Tuning a Minibinder for a Spider Protein

The target is Regulator of microtubule dynamics protein 1 from Araneus ventricosus, or possibly one domain of it: MERAVELNPQDSTSYYLIGEWCYAFADMPWYQRKVAAAIFASPPTSTYDEALKYFEKAEETNPLFYSMNLLMMGKCYLKINDKEKAVKYLKQARDYLVKTPDDQKAHEEAEKLLKDLIS

The starting binder has 87 residues: MSIFGEFMQAMSEAVLAIISNPNLSDDAKIAVLERAIELFEKFFRKYKRLKRAQGEEDDEEEDERIFRSIIRKYRRPLIRLRRRRRQ

Folding the sequences together gives this model.
Amino acid sequence: MERAVELNPQDSTSYYLIGEWCYAFADMPWYQRKVAAAIFASPPTSTYDEALKYFEKAEETNPLFYSMNLLMMGKCYLKINDKEKAVKYLKQARDYLVKTPDDQKAHEEAEKLLKDLIS
Amino acid sequence: MSIFGEFMQAMSEAVLAIISNPNLSDDAKIAVLERAIELFEKFFRKYKRLKRAQGEEDDEEEDERIFRSIIRKYRRPLIRLRRRRRQ
Repeated sequence: MERAVELNPQDSTSYYLIGEWCYAFADMPWYQRKVAAAIFASPPTSTYDEALKYFEKAEETNPLFYSMNLLMMGKCYLKINDKEKAVKYLKQARDYLVKTPDDQKAHEEAEKLLKDLIS
Repeated sequence: MSIFGEFMQAMSEAVLAIISNPNLSDDAKIAVLERAIELFEKFFRKYKRLKRAQGEEDDEEEDERIFRSIIRKYRRPLIRLRRRRRQ
């Protein structure tokens, strides 16, 4: 059933990148507002929620595969005003064993965000 | 088809549905298509980089073919819309 997913971590990488695409689109409000106003009566407010769904799917598919995925989950929860879950995932990104440059970036950004939230 | 290929196909349908909206100006449709192409190219380059970093290069040629096919689907209506805007 899910064996192909668990044996092929490409699925988690794909979910992460789809989430990152959604997040980037949502985080550019001048572009999003212009396009959304032209297409719909109000801009969609679920773009961070959509990104979060993909980051959560990536984590579900291959738990703890990528520290940046944990960081992005935390950032999405901040954007949708769920501080409790944001702190949860930011702590996991901060405490993730640093082996790669991406791990170092996730660590540093998570640490900075946590200091702002906890102080 | 890979999950990334499925995403690219779904986004192709969503973007093409946007250009069918009669309430959008040609300039708005052009802006959507130009931005979509830019974002897909940027994220496809990152996708390949991350797959290579994780040692997961198995579907690279197929993913490239899918990516190029989708970009062509965006460029066709973009060319038509640009022609209409000039006229």

The site is mostly helical. On the target, polar Gln10, Thr13 and Ser14 lead into a hydrophobic stretch of Leu17, Ile18, Trp21 and Phe25, with acidic Glu20 alongside. Val35 and Ile39 extend this surface, and a loop carries Phe65 and Tyr66. The binder meets the site mainly with its first two helices, and all mutations are in the binder. Nothing here was measured: structures and outcomes alike are computed predictions.

1. Problem: Met11 in helix 1 rests on the target's Trp21, and Gln54 in helix 2 hydrogen-bonds to the target's Thr13. What do M11H and Q54R do? Solution: The design is predicted to bind far better and becomes the best design so far. His11 keeps the same partner, while Arg54 lies against the target's Phe65 and hydrogen-bonds to its backbone. Arginine's long reach to this loop probably helps, though the two mutations cannot be separated.

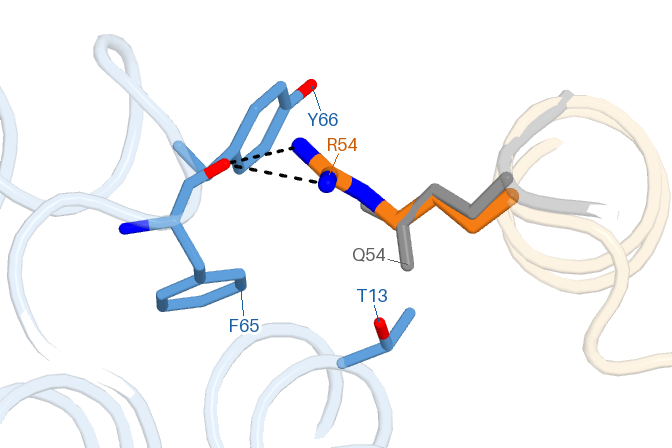
Q54R near the target's Thr13, Phe65 and Tyr66, with the old side chain gray, the new one orange and target residues blue. Dashes in these pictures mark polar contacts in a single prediction; some don't hold up in repeat predictions, and the text doesn't count them.

2. Problem: Leu50 in helix 2 sits among the target's Thr13, Tyr16, Leu17 and Tyr66, and Arg54 holds the target's Phe65. How do L50D and R54F fare? Solution: They score far below the best design so far. The binder cannot be placed reliably, so its new contacts are unknown. Burying aspartate's charge is probably costly, and phenylalanine's side chain cannot replace arginine's hydrogen bond.

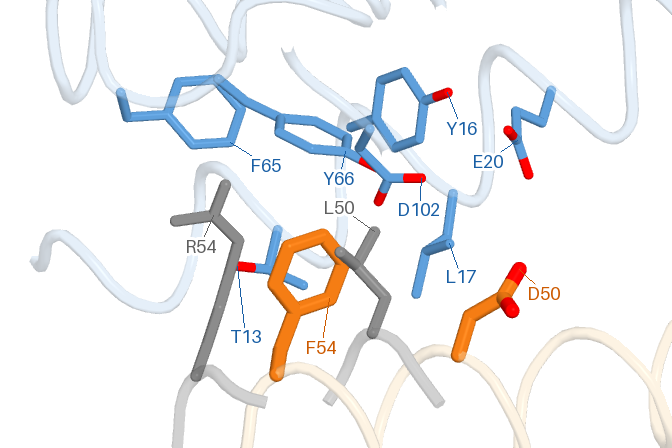
L50D and R54F with the target's Tyr16, Leu17, Phe65 and Tyr66.

3. Problem: Tyr47 in helix 2 touches the target's Leu17, and Arg54 bonds to the backbone of the target's Phe65. What follows from Y47W and R54W? Solution: The predicted effect is negative. Trp47 adds the target's Ser14, and Trp54 spreads over the target's Thr13, Phe65 and Tyr66 without the backbone bond. The broader contact may not repay that loss.

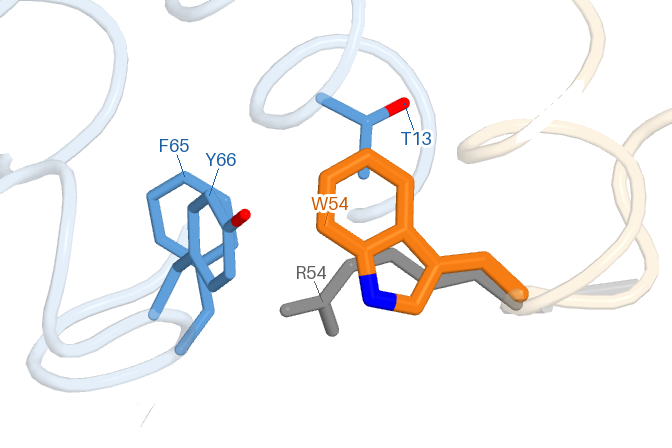
R54W beside the target's Thr13, Phe65 and Tyr66.

4. Problem: Val15 in helix 1 and Asn21 in a loop have no lasting contact, while Arg35 in helix 2 hydrogen-bonds to the target's Gln32. What about V15I, N21S and R35F? Solution: This design comes out ahead in the prediction, and all three mutations are carried forward. Ile15 reaches the target's Ile39, Phe35 settles against the target's Phe25, Met28 and Ile39, and Ser21 stays free. Covering this greasy patch with nonpolar side chains is the likely benefit.

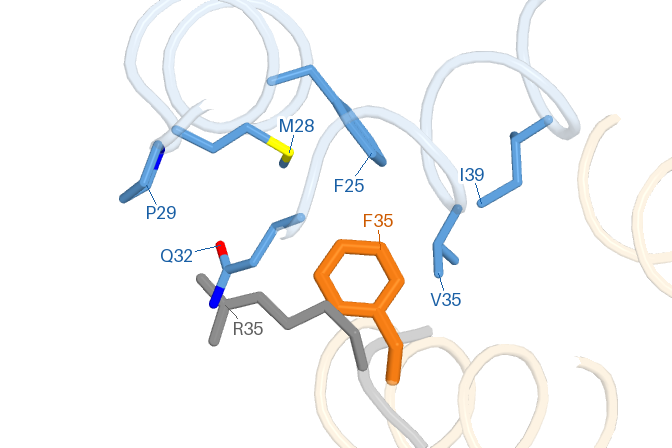
R35F among the target's Phe25, Met28, Gln32 and Ile39.

5. Problem: Phe7 in helix 1 lies against the target's Ile18 and Trp21, while Ala17 has no partner on the target. What happens with F7H and A17E? Solution: The design is predicted to bind worse. His7 keeps both neighbors and hydrogen-bonds to the target's Trp21, and Glu17 stays unengaged. The binder's Phe4 loses its backbone bond to the target's Ser14, which may contribute.

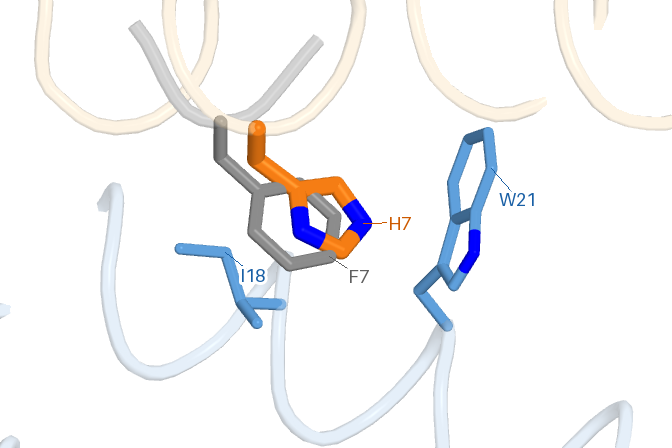
F7H next to the target's Ile18 and Trp21.

6. Problem: Phe43 in helix 2 covers the target's Leu17, Glu20 and Trp21. Arg49 forms a salt bridge with the target's Asp102, and the loop residue Glu56 meets the target's Gln10 and Thr13. How do F43N, R49N and E56Y compare? Solution: The set is computed to be strongly unfavorable. The binder moves, Asn43 retains only the target's Leu17, Asn49 loses the salt bridge, and Tyr56 keeps only the target's Gln10. Removing a central aromatic ring along with polar links probably explains the drop.

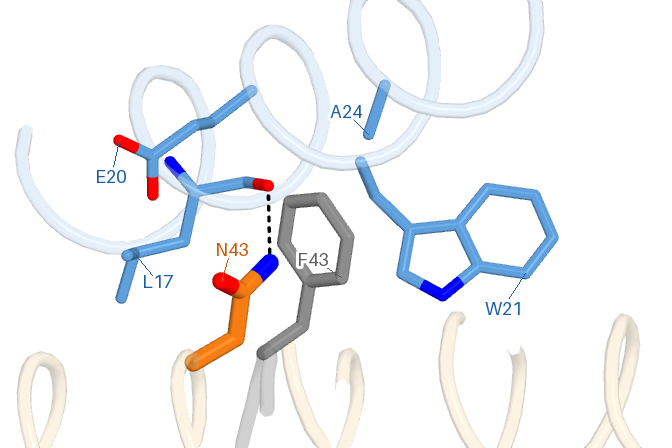
F43N facing the target's Leu17, Glu20 and Trp21.

7. Problem: Glu57 and Glu61 in helix 3 make no regular contact with the target. What is the effect of E57T and E61P? Solution: The design scores above its parent and is now the best design so far. Neither new residue engages the target, but the binder's Lys51 gains a hydrogen bond to the backbone of the target's Gln10. A change in local binder shape could be responsible, as direct contacts offer no explanation.

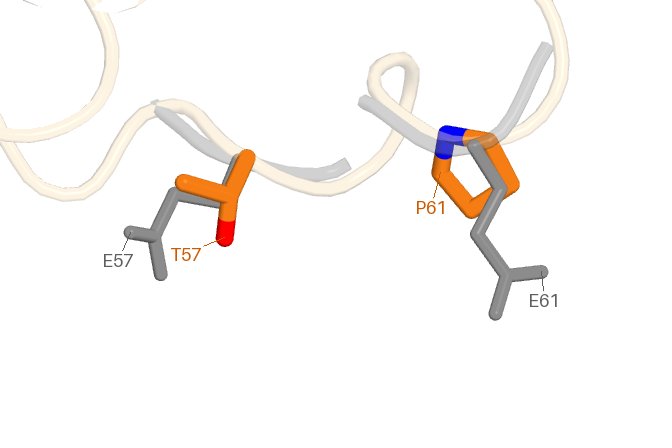
E57T and E61P, with no target residue near enough to draw.

8. Problem: Phe7 leans on the target's Ile18 and Trp21, while Ala28 and Glu38 in helix 2 lack partners. What do F7H, A28D and E38K bring? Solution: Predicted binding is about unchanged, so none is kept. His7 again hydrogen-bonds to the target's Trp21, Asp28 pairs with the target's Lys34, and Lys38 stays free. The binder also repositions and its Phe4 loses the bond to the target's Ser14, so gains and losses may cancel.

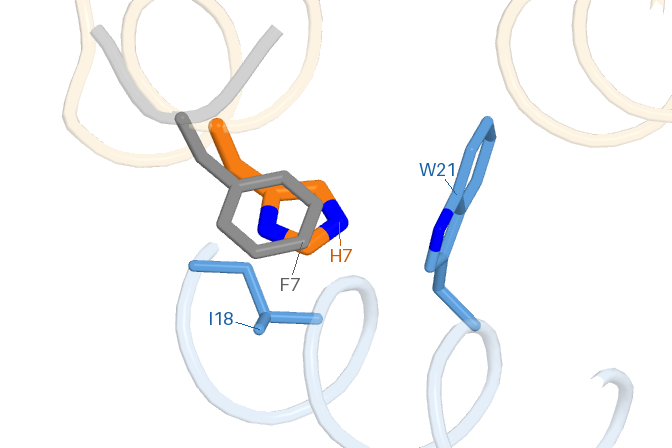
F7H with the target's Ile18 and Trp21.

9. Problem: Ile3 in helix 1 touches the target's Asp11, Ser14 and Tyr15. Phe43 meets the target's Glu20 and Trp21, and Leu50 the target's Tyr16 and Tyr66. Where do I3T, F43N and L50W land? Solution: They come out behind in the prediction. In an altered pose, Trp50 adds the target's Thr13 and Leu17, but Thr3 loses the target's Asp11 and Asn43 touches only the target's Leu17. As in design 6, a small polar residue at 43 seems a poor substitute for the ring.

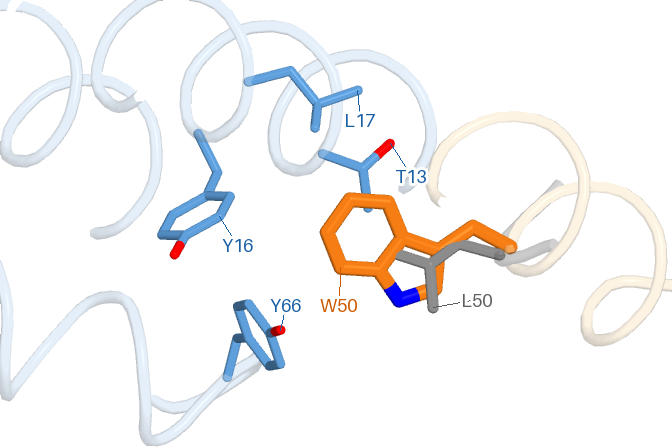
L50W among the target's Thr13, Tyr16, Leu17 and Tyr66, with the old binder laid onto the new pose.

10. Problem: Leu39 in helix 2 nestles against the target's Trp21 and Phe25, Phe43 against the target's Glu20 and Trp21, and Arg54 against the target's Phe65. What comes of L39M, F43D and R54E? Solution: The predicted effect is strongly negative. The binder is displaced, and Met39 trades the target's Phe25 for Ala24. Glu54 bonds to the target's Thr13 instead of the loop, and Asp43 sits close to the target's Glu20. Repulsion between these last two acids probably compounds the lost packing.

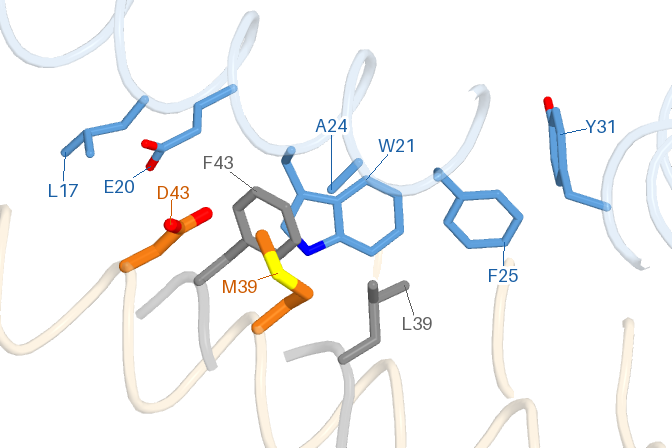
F43D and L39M near the target's Glu20, Trp21, Ala24 and Phe25.

11. Problem: Leu39 contacts the target's Trp21 and Phe25, and Arg49 pairs with the target's Asp102. How does a design with L39H and R49Q do? Solution: It is predicted to bind far worse. The binder sits differently, His39 only grazes the target's Trp21, and Gln49 finds no partner. Polar histidine likely suits the aromatic patch less than leucine, though the missing salt bridge may matter too.

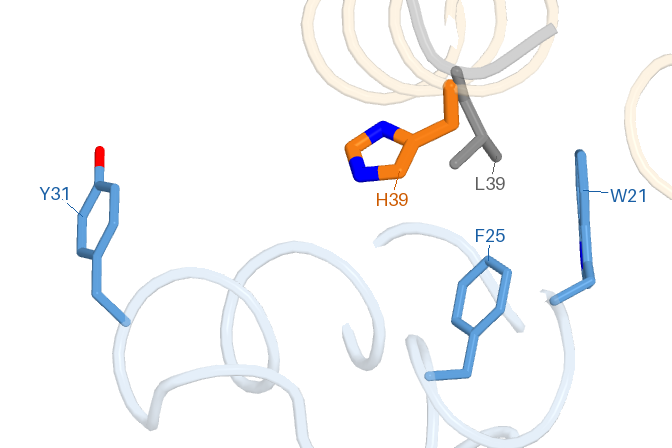
L39H by the target's Trp21, Phe25 and Tyr31.

12. Problem: Ala14 in helix 1 has no stable contact, and Ala31 in helix 2 just brushes the target's Val35. What do A14M and A31E change? Solution: The design scores level with the best design so far and is set aside. Met14 reaches the target's Pro44, and Glu31 forms a salt bridge with the target's Lys34. These gains may be offset, since the binder's Phe35 leaves the target's Val35 and Arg54 loses its backbone bond.

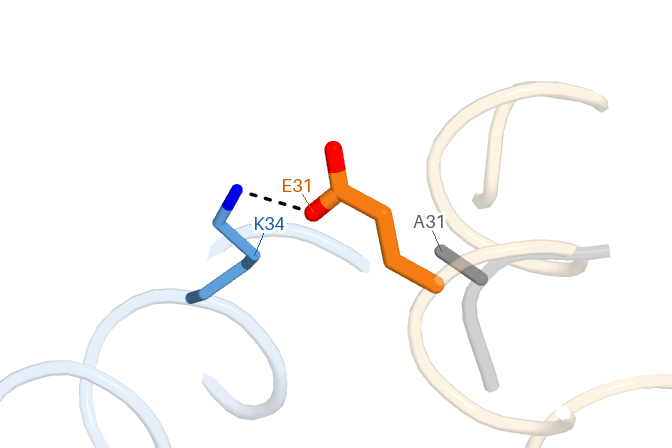
A31E beside the target's Lys34.

13. Problem: Asn23 lies in a loop without a target partner, and Ala31 skims the target's Val35. What results from N23K and A31E? Solution: The predicted effect is neutral. Neither new side chain holds on to the target. The salt bridge of design 12 does not recur, which suggests it is a weak, exposed pairing.

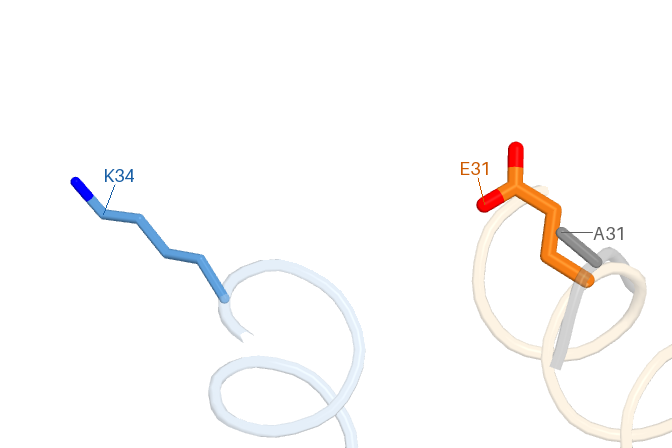
A31E and the target's Lys34.

14. Problem: Phe7 touches the target's Ile18 and Trp21, and Ala17 remains free. How do F7H and A17E fare now that Thr57 and Pro61 are present? Solution: This time the prediction is roughly a tie, and the pair is not adopted. His7 keeps both contacts without a hydrogen bond, and Glu17 makes none. The binder's Phe4 retains its backbone bond, but design 8 lost that bond and also tied, so the contacts do not fully explain the difference from design 5.

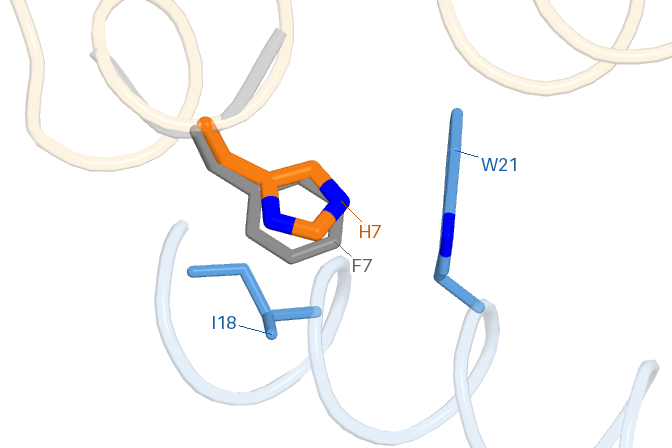
F7H against the target's Ile18 and Trp21.

15. Problem: Neither Met1, at the binder's tip, nor Ala17 engages the target. What about M1P with A17E? Solution: The design scores about the same as the best design so far, which stays in place. Both new residues remain out of contact, which probably explains their small effect.

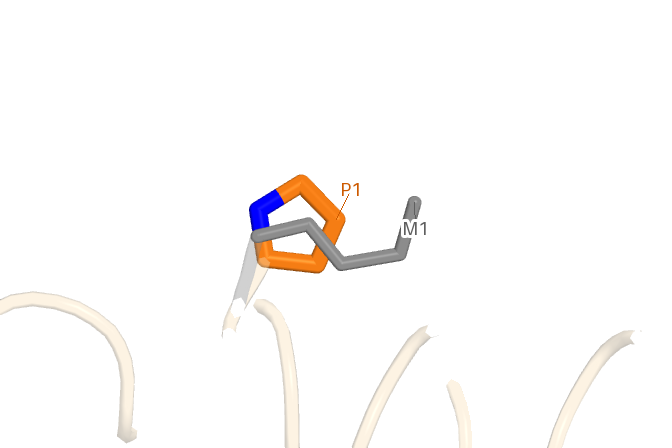
M1P, with no target residue within drawing range.

16. Problem: Phe4 in helix 1 covers the target's Ser14, Leu17 and Ile18. Lys51 in helix 2 touches the target's Thr13 and bonds to the backbone of its Gln10. What do F4A and K51E do? Solution: The pair is computed to be highly unfavorable. Ala4 keeps only a backbone bond to the target's Ser14, and Glu51 scarcely reaches the target's Gln10. Alanine probably leaves hydrophobic surface uncovered, and glutamate cannot donate a hydrogen bond as lysine does.

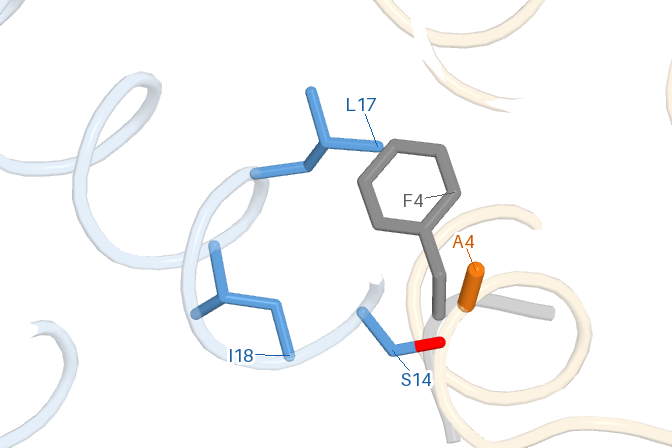
F4A over the target's Ser14, Leu17 and Ile18.

17. Problem: Phe35 now rests on the target's Tyr31, Val35 and Ile39, while Lys51 and Arg54 bond to the backbone at the target's Gln10 and Phe65. How do F35M, K51E and R54N perform? Solution: They fall far behind in the prediction. Met35 touches the target's Met28 and Val35, Glu51 makes only glancing contacts, and Asn54 bonds to the target's Thr13. Losing both backbone bonds along with the ring is the likely cost.

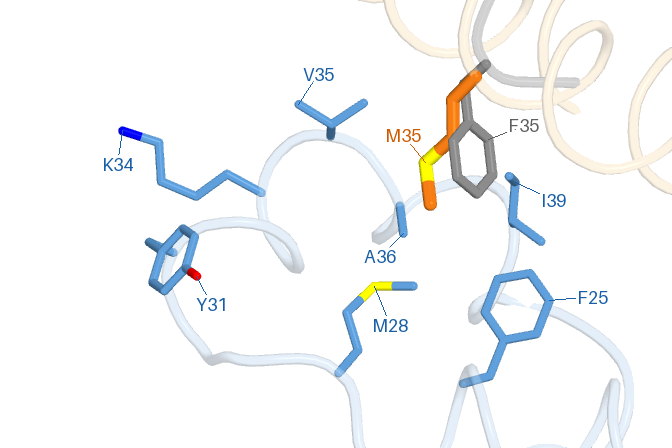
F35M amid the target's Met28, Tyr31, Val35 and Ile39.

18. Problem: Phe4 covers the target's Ser14, Leu17 and Ile18. Lys46 in helix 2 lies along the target's Leu17 and pairs with its Glu20, and Arg54 holds the target's Phe65. What follows from F4E, K46R and R54N? Solution: The design scores far below the best design so far. With the binder reoriented, Arg46 keeps the salt bridge and adds a hydrogen bond to the target's Tyr66. Glu4 retains only the target's Ser14, and Asn54 turns to the target's Thr13. The losses at 4 and 54 probably outweigh any gain at 46.

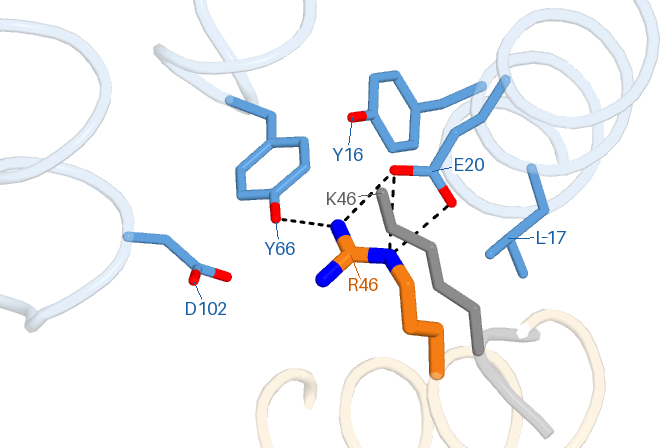
K46R near the target's Leu17, Glu20 and Tyr66.

The best overall is design 7, which carries M11H, V15I, N21S, R35F, Q54R, E57T and E61P. It is predicted to bind far better than the start, with a confidently modelled interface: MSIFGEFMQAHSEAILAIISSPNLSDDAKIAVLEFAIELFEKFFRKYKRLKRARGETDDEPEDERIFRSIIRKYRRPLIRLRRRRRQ

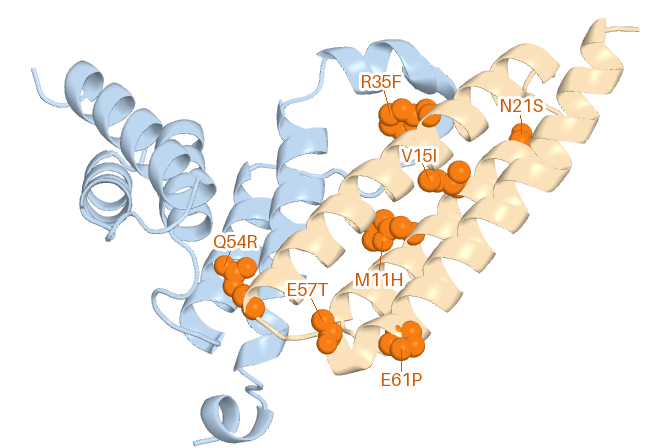
The final complex, with the target pale blue, the binder pale orange and side chains that differ from the start as orange spheres.

The predictions favor a hydrophobic center bordered by long, positively charged side chains, although every design combines mutations, so individual roles are inferred. In the center, the binder's Phe4 covers the target's Leu17 and Ile18, Leu39 and Phe43 meet the target's Trp21, Phe35 lies on the target's Val35 and Ile39, and Leu50 fits against the target's Tyr16 and Tyr66. Position 7 suits a ring, with histidine sometimes matching phenylalanine.

At the border, the favored residues are Arg54 and Lys51, which donate hydrogen bonds to the backbone of the target's Phe65 and Gln10, and Lys46 and Arg49, which pair with the target's Glu20 and Asp102. The predictions disfavor designs with small or polar residues at binder positions 4, 39, 43 and 50, acids at 51 or facing the target's Glu20, or a replacement for Arg54. Extra salt bridges to the target's Lys34 bring no clear predicted gain.